Student: The target is acyl carrier protein from Thermotogae, which carries growing fatty acid chains. Its sequence is: MSTEEILEKVVEIVTEKLGVDAEEVTLDSDLTEDLGADSLDLVDLVMAFEDEFGVKVEDEDVENIATIGDIVDYISKELGVEED

The starting binder is a nanobody: EVQLVESGGGLVQPGGSLRLSCAASRFTGLIFYMYWVRQAPGKGLEWVSEIGLLGRSTKYPDSVKGRFTISRDNAKNTLYLQMNSLRPEDTAVYYCAADTYSLGRRSVLSGPDYRGQGTLVTVSS

Predicted complex (target, then binder):
Amino acid sequence: MSTEEILEKVVEIVTEKLGVDAEEVTLDSDLTEDLGADSLDLVDLVMAFEDEFGVKVEDEDVENIATIGDIVDYISKELGVEED
Amino acid sequence: EVQLVESGGGLVQPGGSLRLSCAASRFTGLIFYMYWVRQAPGKGLEWVSEIGLLGRSTKYPDSVKGRFTISRDNAKNTLYLQMNSLRPEDTAVYYCAADTYSLGRRSVLSGPDYRGQGTLVTVSS
């Protein structure tokens, strides 16, 4: 699975859970400030990402994630994908 | 802003159990950490428990470790504290607290951003 494939799935999940258009989602998009996520939305997103990618997210990891790019970077690291 | 309302306090005998609840209104930002703190008569605030956003990171001081369990139900936006093996020294007003930003808060005992009115727990024969 490539970084590009991870991004595509992340965008799909984010657009579905937050009710935004894919055209509004970029690597620099901030989950709260740009896309309007709150705490409950973020929990829902984390669980969807865990199901899709087979990863386990800890509370400490969430603290460092603000943008779509941060999500892609985190998942890539967890799955052992070395390139962006 | 967030509003916090605690409930579940009361009088219980030593060795008994109580479960405290804290109803939190939905907040438009992020609430990474929620806490239980308590204040015994004539004493300062004491941190009792901490839980992260996902409910996967929980922390307790030695005074309550093994007896108290913090949990969080995000669908109900509710925080819980299960208190078992209660002792007279657990007598206090218990407060639910929230920090609207992650990391960097030294101690909830220094005054969290948001705190409820408290619920009284009395442990006595």

Where does it sit?

Tutor: On a helical surface where target L42, V43, V46 and V62 form a hydrophobic patch, bordered by acidic D38, E50, D59, E60 and E63. Numbering is sequential along each chain, not by an antibody scheme. All structures and binding effects here are predictions rather than measurements.

Student: Would L54->R in the binder be an affinity-maturing substitution?

Tutor: No, it severely erodes predicted affinity. Binder L54, in CDR2, nestles among target V43, V46, V57 and V62. The arginine design has no reliable pose, but burying a charge among valines is probably costly.

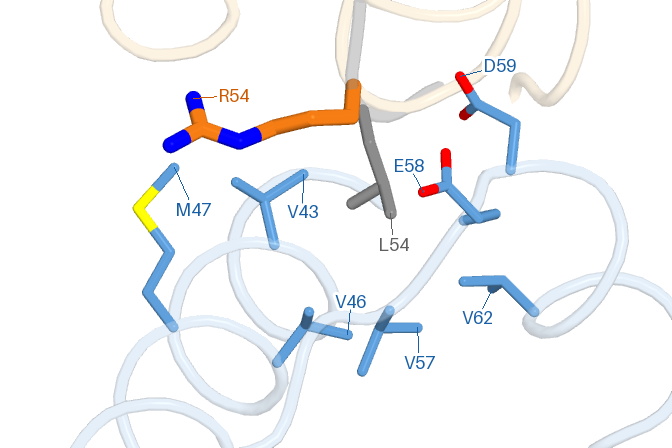
L54->R overlaid on the earlier pose near target V43, V46, V57 and V62, with the old side chain gray, the new one orange and target residues blue. Dashes in these pictures mark polar contacts in a single prediction; the discussion ignores those that don't recur across predictions.

Student: Is F27->K likely to harm binding?

Tutor: No, it is predicted to be neutral. This CDR1 phenylalanine only grazes target D38, and lysine finds no lasting partner, so little seems at stake. The substitution is not kept.

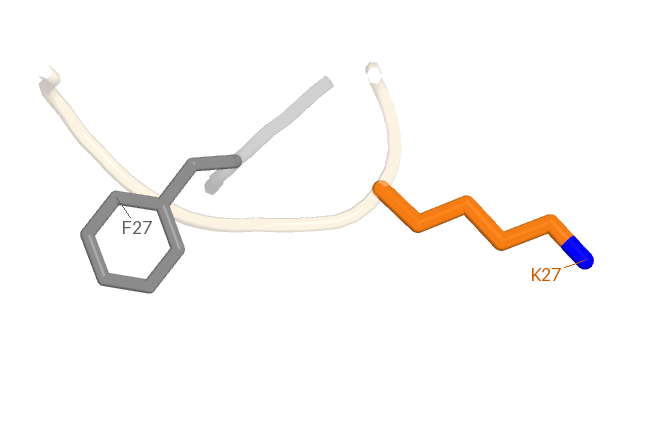
F27->K, with the old binder overlaid on the new pose and no target residue close enough to draw.

Student: Is R26->Y tolerated without loss of affinity?

Tutor: Yes, computed affinity is about unchanged. CDR1 loses a salt bridge to target D38 and tyrosine makes no stable contact, while binder L103 gains packing against target A66. The bridge appears dispensable, but the start remains the best design so far.

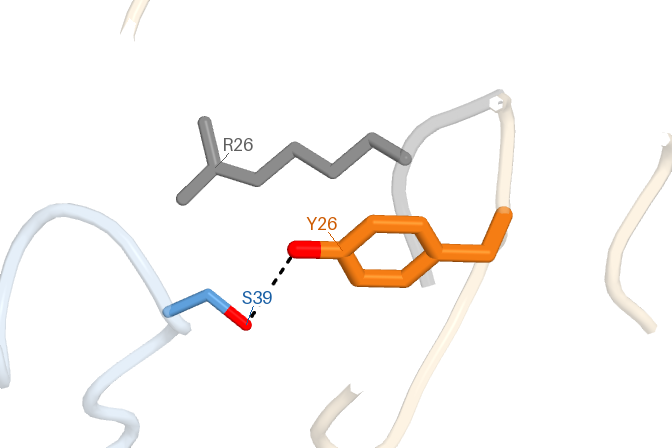
R26->Y near target S39, with the old binder overlaid on the new pose.

Student: If we make R26->Y + G52->Y, do we lose affinity?

Tutor: Yes, predicted affinity falls sharply, and the pose becomes uncertain. Since R26->Y alone is neutral, G52->Y is the likely cause. Binder G52 lies just beside target D59, where a large ring may crowd the interface or distort CDR2.

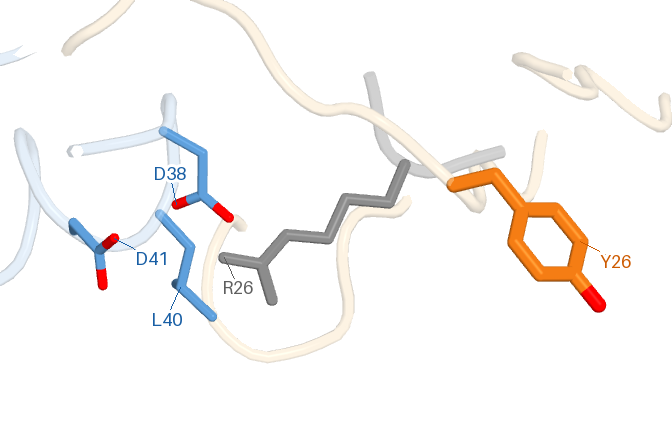
The R26->Y substitution of this pair, with target D38, L40 and D41.

Student: After F32->L + R56->D, does the binder attach better?

Tutor: No, it is expected to attach less well. Binder F32 rests against target V62 and E63, while binder R56 forms a salt bridge with target E50. Aspartate could be repelled there, but with two substitutions and no dependable pose, neither can take the blame.

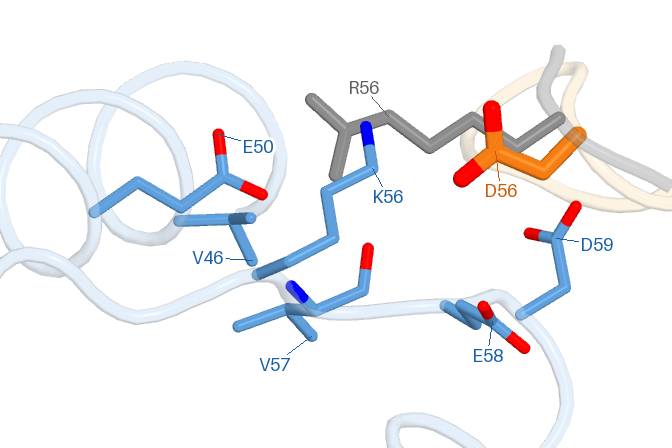
The R56->D substitution of this pair, with target E50, K56, V57 and D59.

Student: What would you anticipate from R26->F + L54->S?

Tutor: A large decline in predicted binding, with no convincing pose. Binder position 26 can exchange its bridge to target D38 for an aromatic ring, so suspicion falls on serine, probably too small and polar to cover the target valines as leucine does.

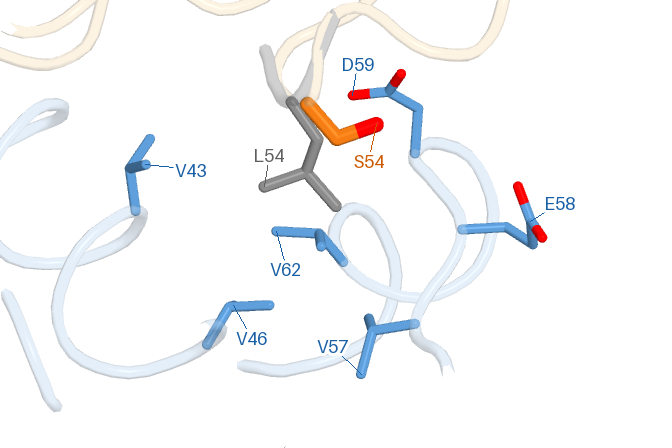
L54->S overlaid on the earlier pose, with target V43, V46, V57 and V62.

Student: Would R56->Y mature affinity?

Tutor: No, modelled affinity erodes badly. Besides pairing with target E50, this CDR2 arginine donates a hydrogen bond to the backbone of target V57. The tyrosine design cannot be placed reliably, plausibly because a neutral ring cannot do both jobs.

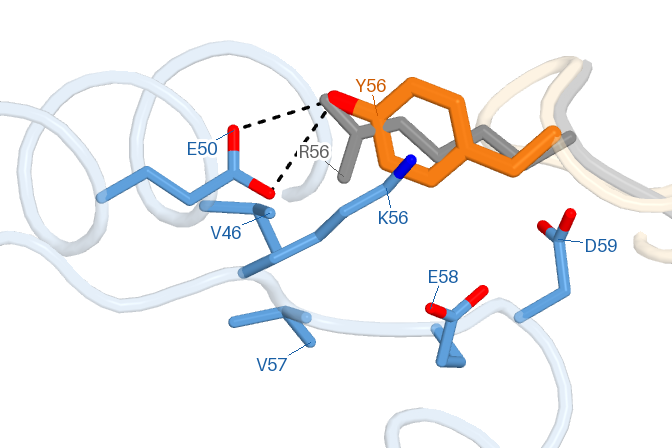
R56->Y, with target E50, K56, V57 and D59.

Student: Is L54->W likely to be harmful?

Tutor: Yes, it is predicted to be very harmful, leaving no trustworthy pose. Tryptophan is hydrophobic but much bulkier than leucine, which suggests that the space between target V43, V46 and V62 selects for size and shape too.

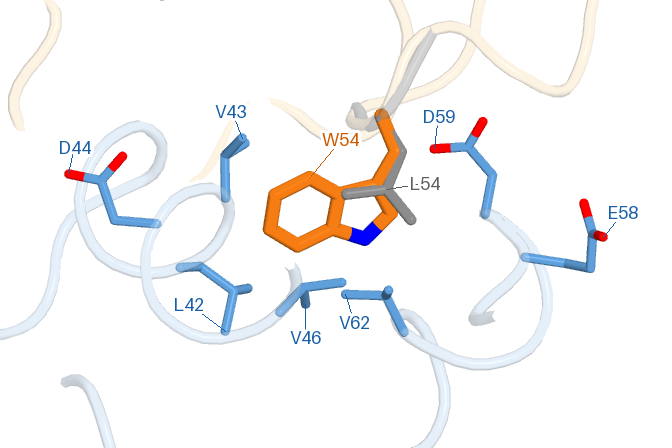
L54->W overlaid on the earlier pose, with target L42, V43, V46 and V62.

Student: Is R56->L + L103->G tolerated?

Tutor: No, much of the predicted affinity is lost, and the pose is unresolved. Binder L103, in CDR3, only brushes target E63, so losing the arginine's bonds to target E50 and V57 is the likelier cause, though this pair cannot separate the effects.

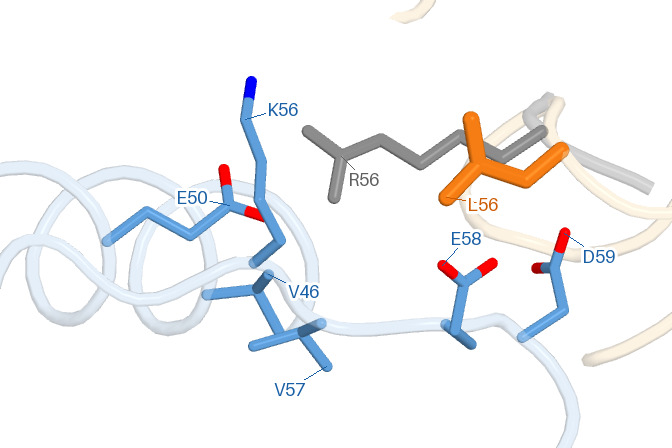
The R56->L substitution of this pair, with target E50, K56, V57 and D59.

Student: If we make L30->M, do we lose affinity?

Tutor: No, we gain predicted affinity. This CDR1 position keeps target D38, S39 and L42 as neighbours and trades T32 for A37. Elsewhere, binder N74 reaches target L40, while binder L54 loses target V62. Flexible methionine may settle better at the edge of the patch. This becomes the best design so far.

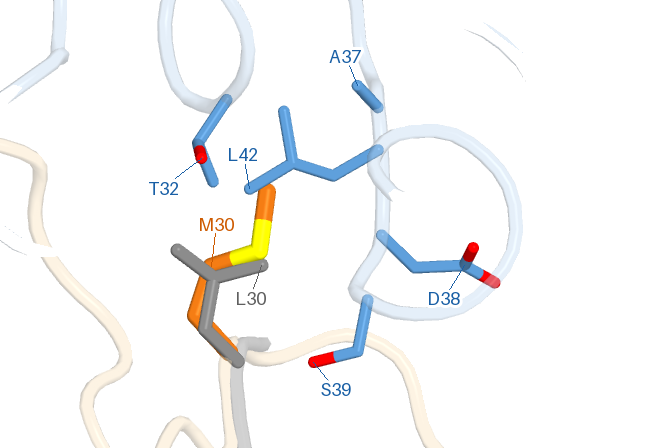
L30->M, with target T32, A37, D38, S39 and L42.

Student: With that carried forward, does the binder attach better after R56->H?

Tutor: No, it is modelled to attach far less well, with no settled pose. Histidine is shorter than arginine and mostly uncharged, so it probably cannot link target E50 and the V57 backbone.

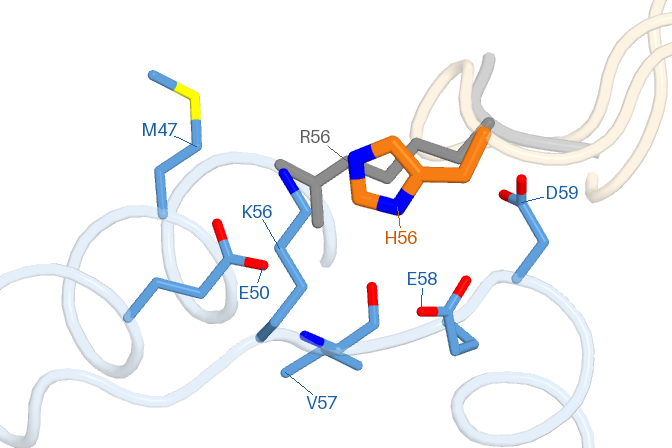
R56->H, with target M47, E50, V57 and D59.

Student: What would you anticipate from R56->L without the change at 103?

Tutor: A steep decline in computed binding, so this substitution is damaging by itself. No clear pose emerges, but leucine's side chain offers neither a charge for target E50 nor a hydrogen bond for target V57.

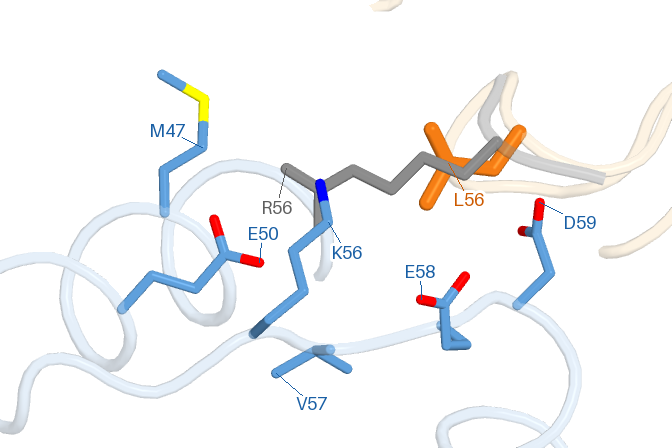
R56->L, with target M47, E50, V57 and D59.

Student: Would R26->E + Y33->R count as affinity-maturing?

Tutor: Yes, predicted affinity improves. Binder Y33 hydrogen-bonds to target E63, whereas arginine forms salt bridges with both E60 and E63. Binder L53 and L54 also gain target V62, and binder Y101 hydrogen-bonds to target D30. Position 26 gives up its contacts, at this stage target D38, L40 and D41. The new bridges plausibly drive the gain, but neither substitution is isolated. Both are carried forward.

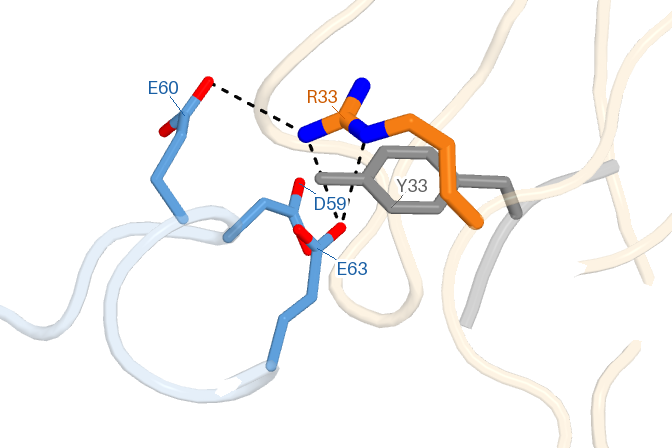
The Y33->R substitution of this pair, with target D59, E60 and E63.

Student: Is F32->L by itself likely to be harmful?

Tutor: Yes, the predicted harm is large. In the best design so far, the ring lies against target L42 and E63, while leucine only skims E63. It seems to lack the reach and broad face needed to fill that space.

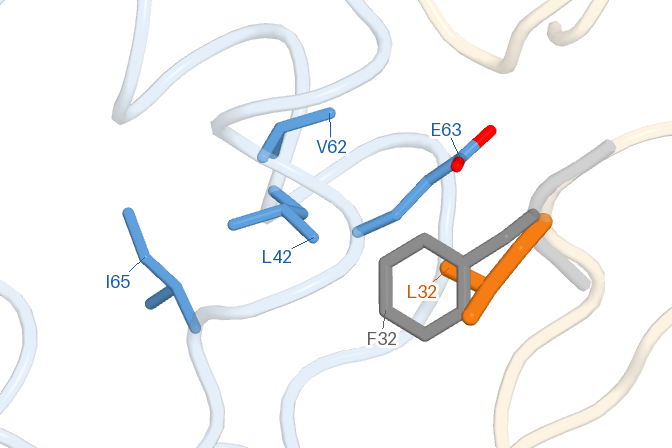
F32->L, with target L42, V62, E63 and I65.

Student: Is M30->I tolerated without loss of affinity?

Tutor: Yes, and computed affinity even improves. Isoleucine keeps target D38 and L42 and exchanges A37 for T32. Binder G29 and L103 gain backbone hydrogen bonds to target S39 and T32 respectively, and framework N74 meets target S39. The stiffer, beta-branched side chain may seat the neighbouring loops better. This is now the best design so far.

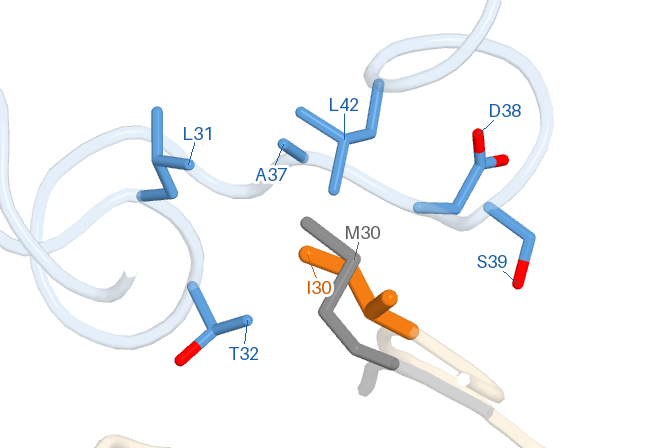
M30->I, with target T32, A37, D38, S39 and L42.

Student: If we make G104->S, do we lose affinity?

Tutor: Yes, predicted affinity falls a long way. The backbone of this CDR3 glycine hydrogen-bonds to target T32. Serine loses that bond and hardly reaches target D30, and the bonds from binder G29 to target S39 and binder Y101 to target D30 also go. The loop may need a conformation that glycine adopts most easily.

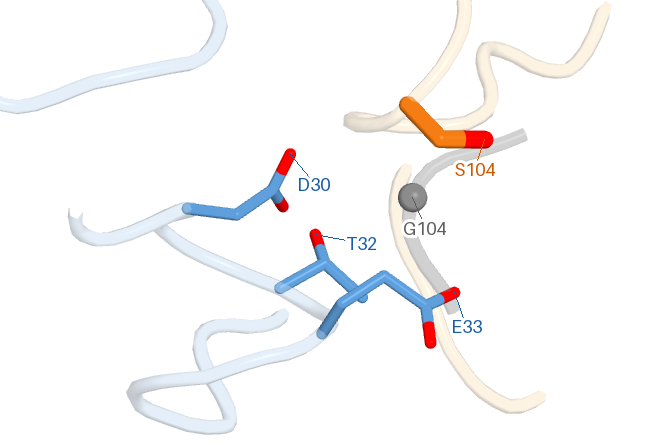
G104->S, with target D30, T32 and E33.

Student: After G29->H + I31->S, does the binder attach better?

Tutor: No, it is expected to attach much less well. Histidine loses glycine's backbone hydrogen bond to target S39, while position 31 keeps its own. Binder Y101 also leaves target D30. That points toward position 29, but removing isoleucine's bulk could unsettle CDR1 as well.

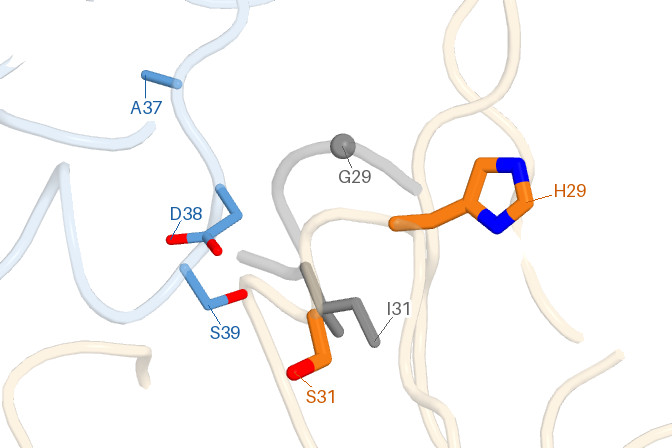
G29->H + I31->S, with target A37, D38 and S39.

Student: What outcome would you anticipate from I31->Q + K59->H?

Tutor: A large predicted decline, with no reliable pose. Binder I31 bonds to target S39 through its backbone, which glutamine could also do, and binder K59 scarcely meets target E60. The contacts do not explain this result.

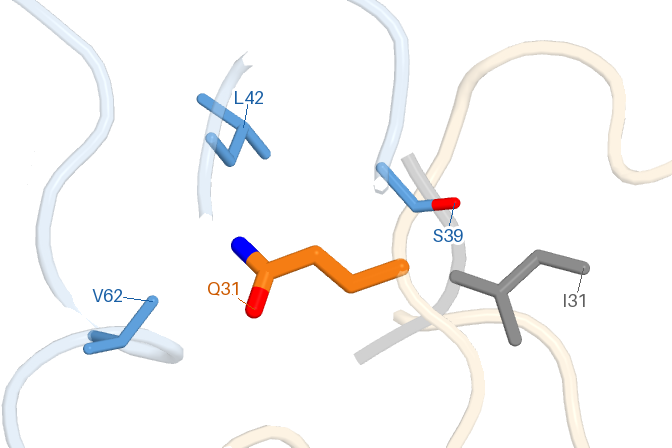
The I31->Q substitution of this pair, with target S39, L42 and V62.

Student: Would R106->G mature affinity?

Tutor: No, it greatly erodes modelled affinity. This CDR3 arginine hydrogen-bonds to the backbone of target E63 and I65, and glycine has no side chain to do so. Binder G29 and L103 also lose their bonds to target S39 and T32, suggesting that the arginine steadies the wider interface.

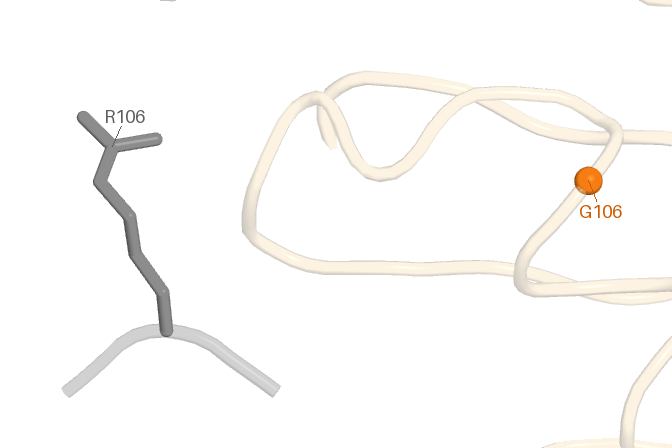
R106->G, with the old binder overlaid on the new pose and no target residue close enough to draw.

Student: Which design is best overall?

Tutor: The one carrying R26->E + L30->I + Y33->R relative to the start. It is predicted to bind far better, with a confidently modelled interface. Its sequence is: EVQLVESGGGLVQPGGSLRLSCAASEFTGIIFRMYWVRQAPGKGLEWVSEIGLLGRSTKYPDSVKGRFTISRDNAKNTLYLQMNSLRPEDTAVYYCAADTYSLGRRSVLSGPDYRGQGTLVTVSS

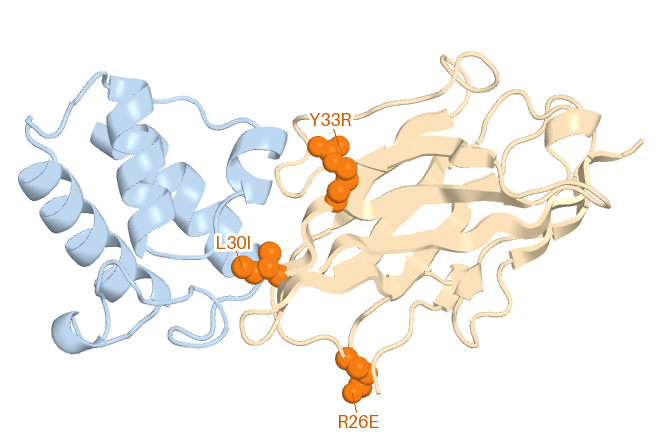
The whole final complex, with the target pale blue, the binder pale orange and side chains that differ from the start as orange spheres.

Student: What does this target want from a binder?

Tutor: The predictions favor well-fitted hydrophobic side chains at the centre. Binder L53 and L54 cover the target's valine-rich patch, F32 spans target L42, V62 and E63, and isoleucine is the best of the residues tried at 30.

Around that centre, they favor arginines with specific partners: binder R33 for target E60 and E63, binder R56 for target E50 and the V57 backbone, and binder R106 for the backbone of target E63 and I65. Positive charge alone seems insufficient, since adding it at binder position 27 or removing it at 26 changes little. The binder's backbone matters too, with CDR1 bonding to target S39, CDR2 to D59 and CDR3 to T32.

In the binder, the predictions argue against charged, small polar or oversized residues at 54, replacing R56 or R106, shrinking F32, and adding a side chain at G104. G29, I31 and G52 also seem best kept, though that evidence comes only from paired substitutions.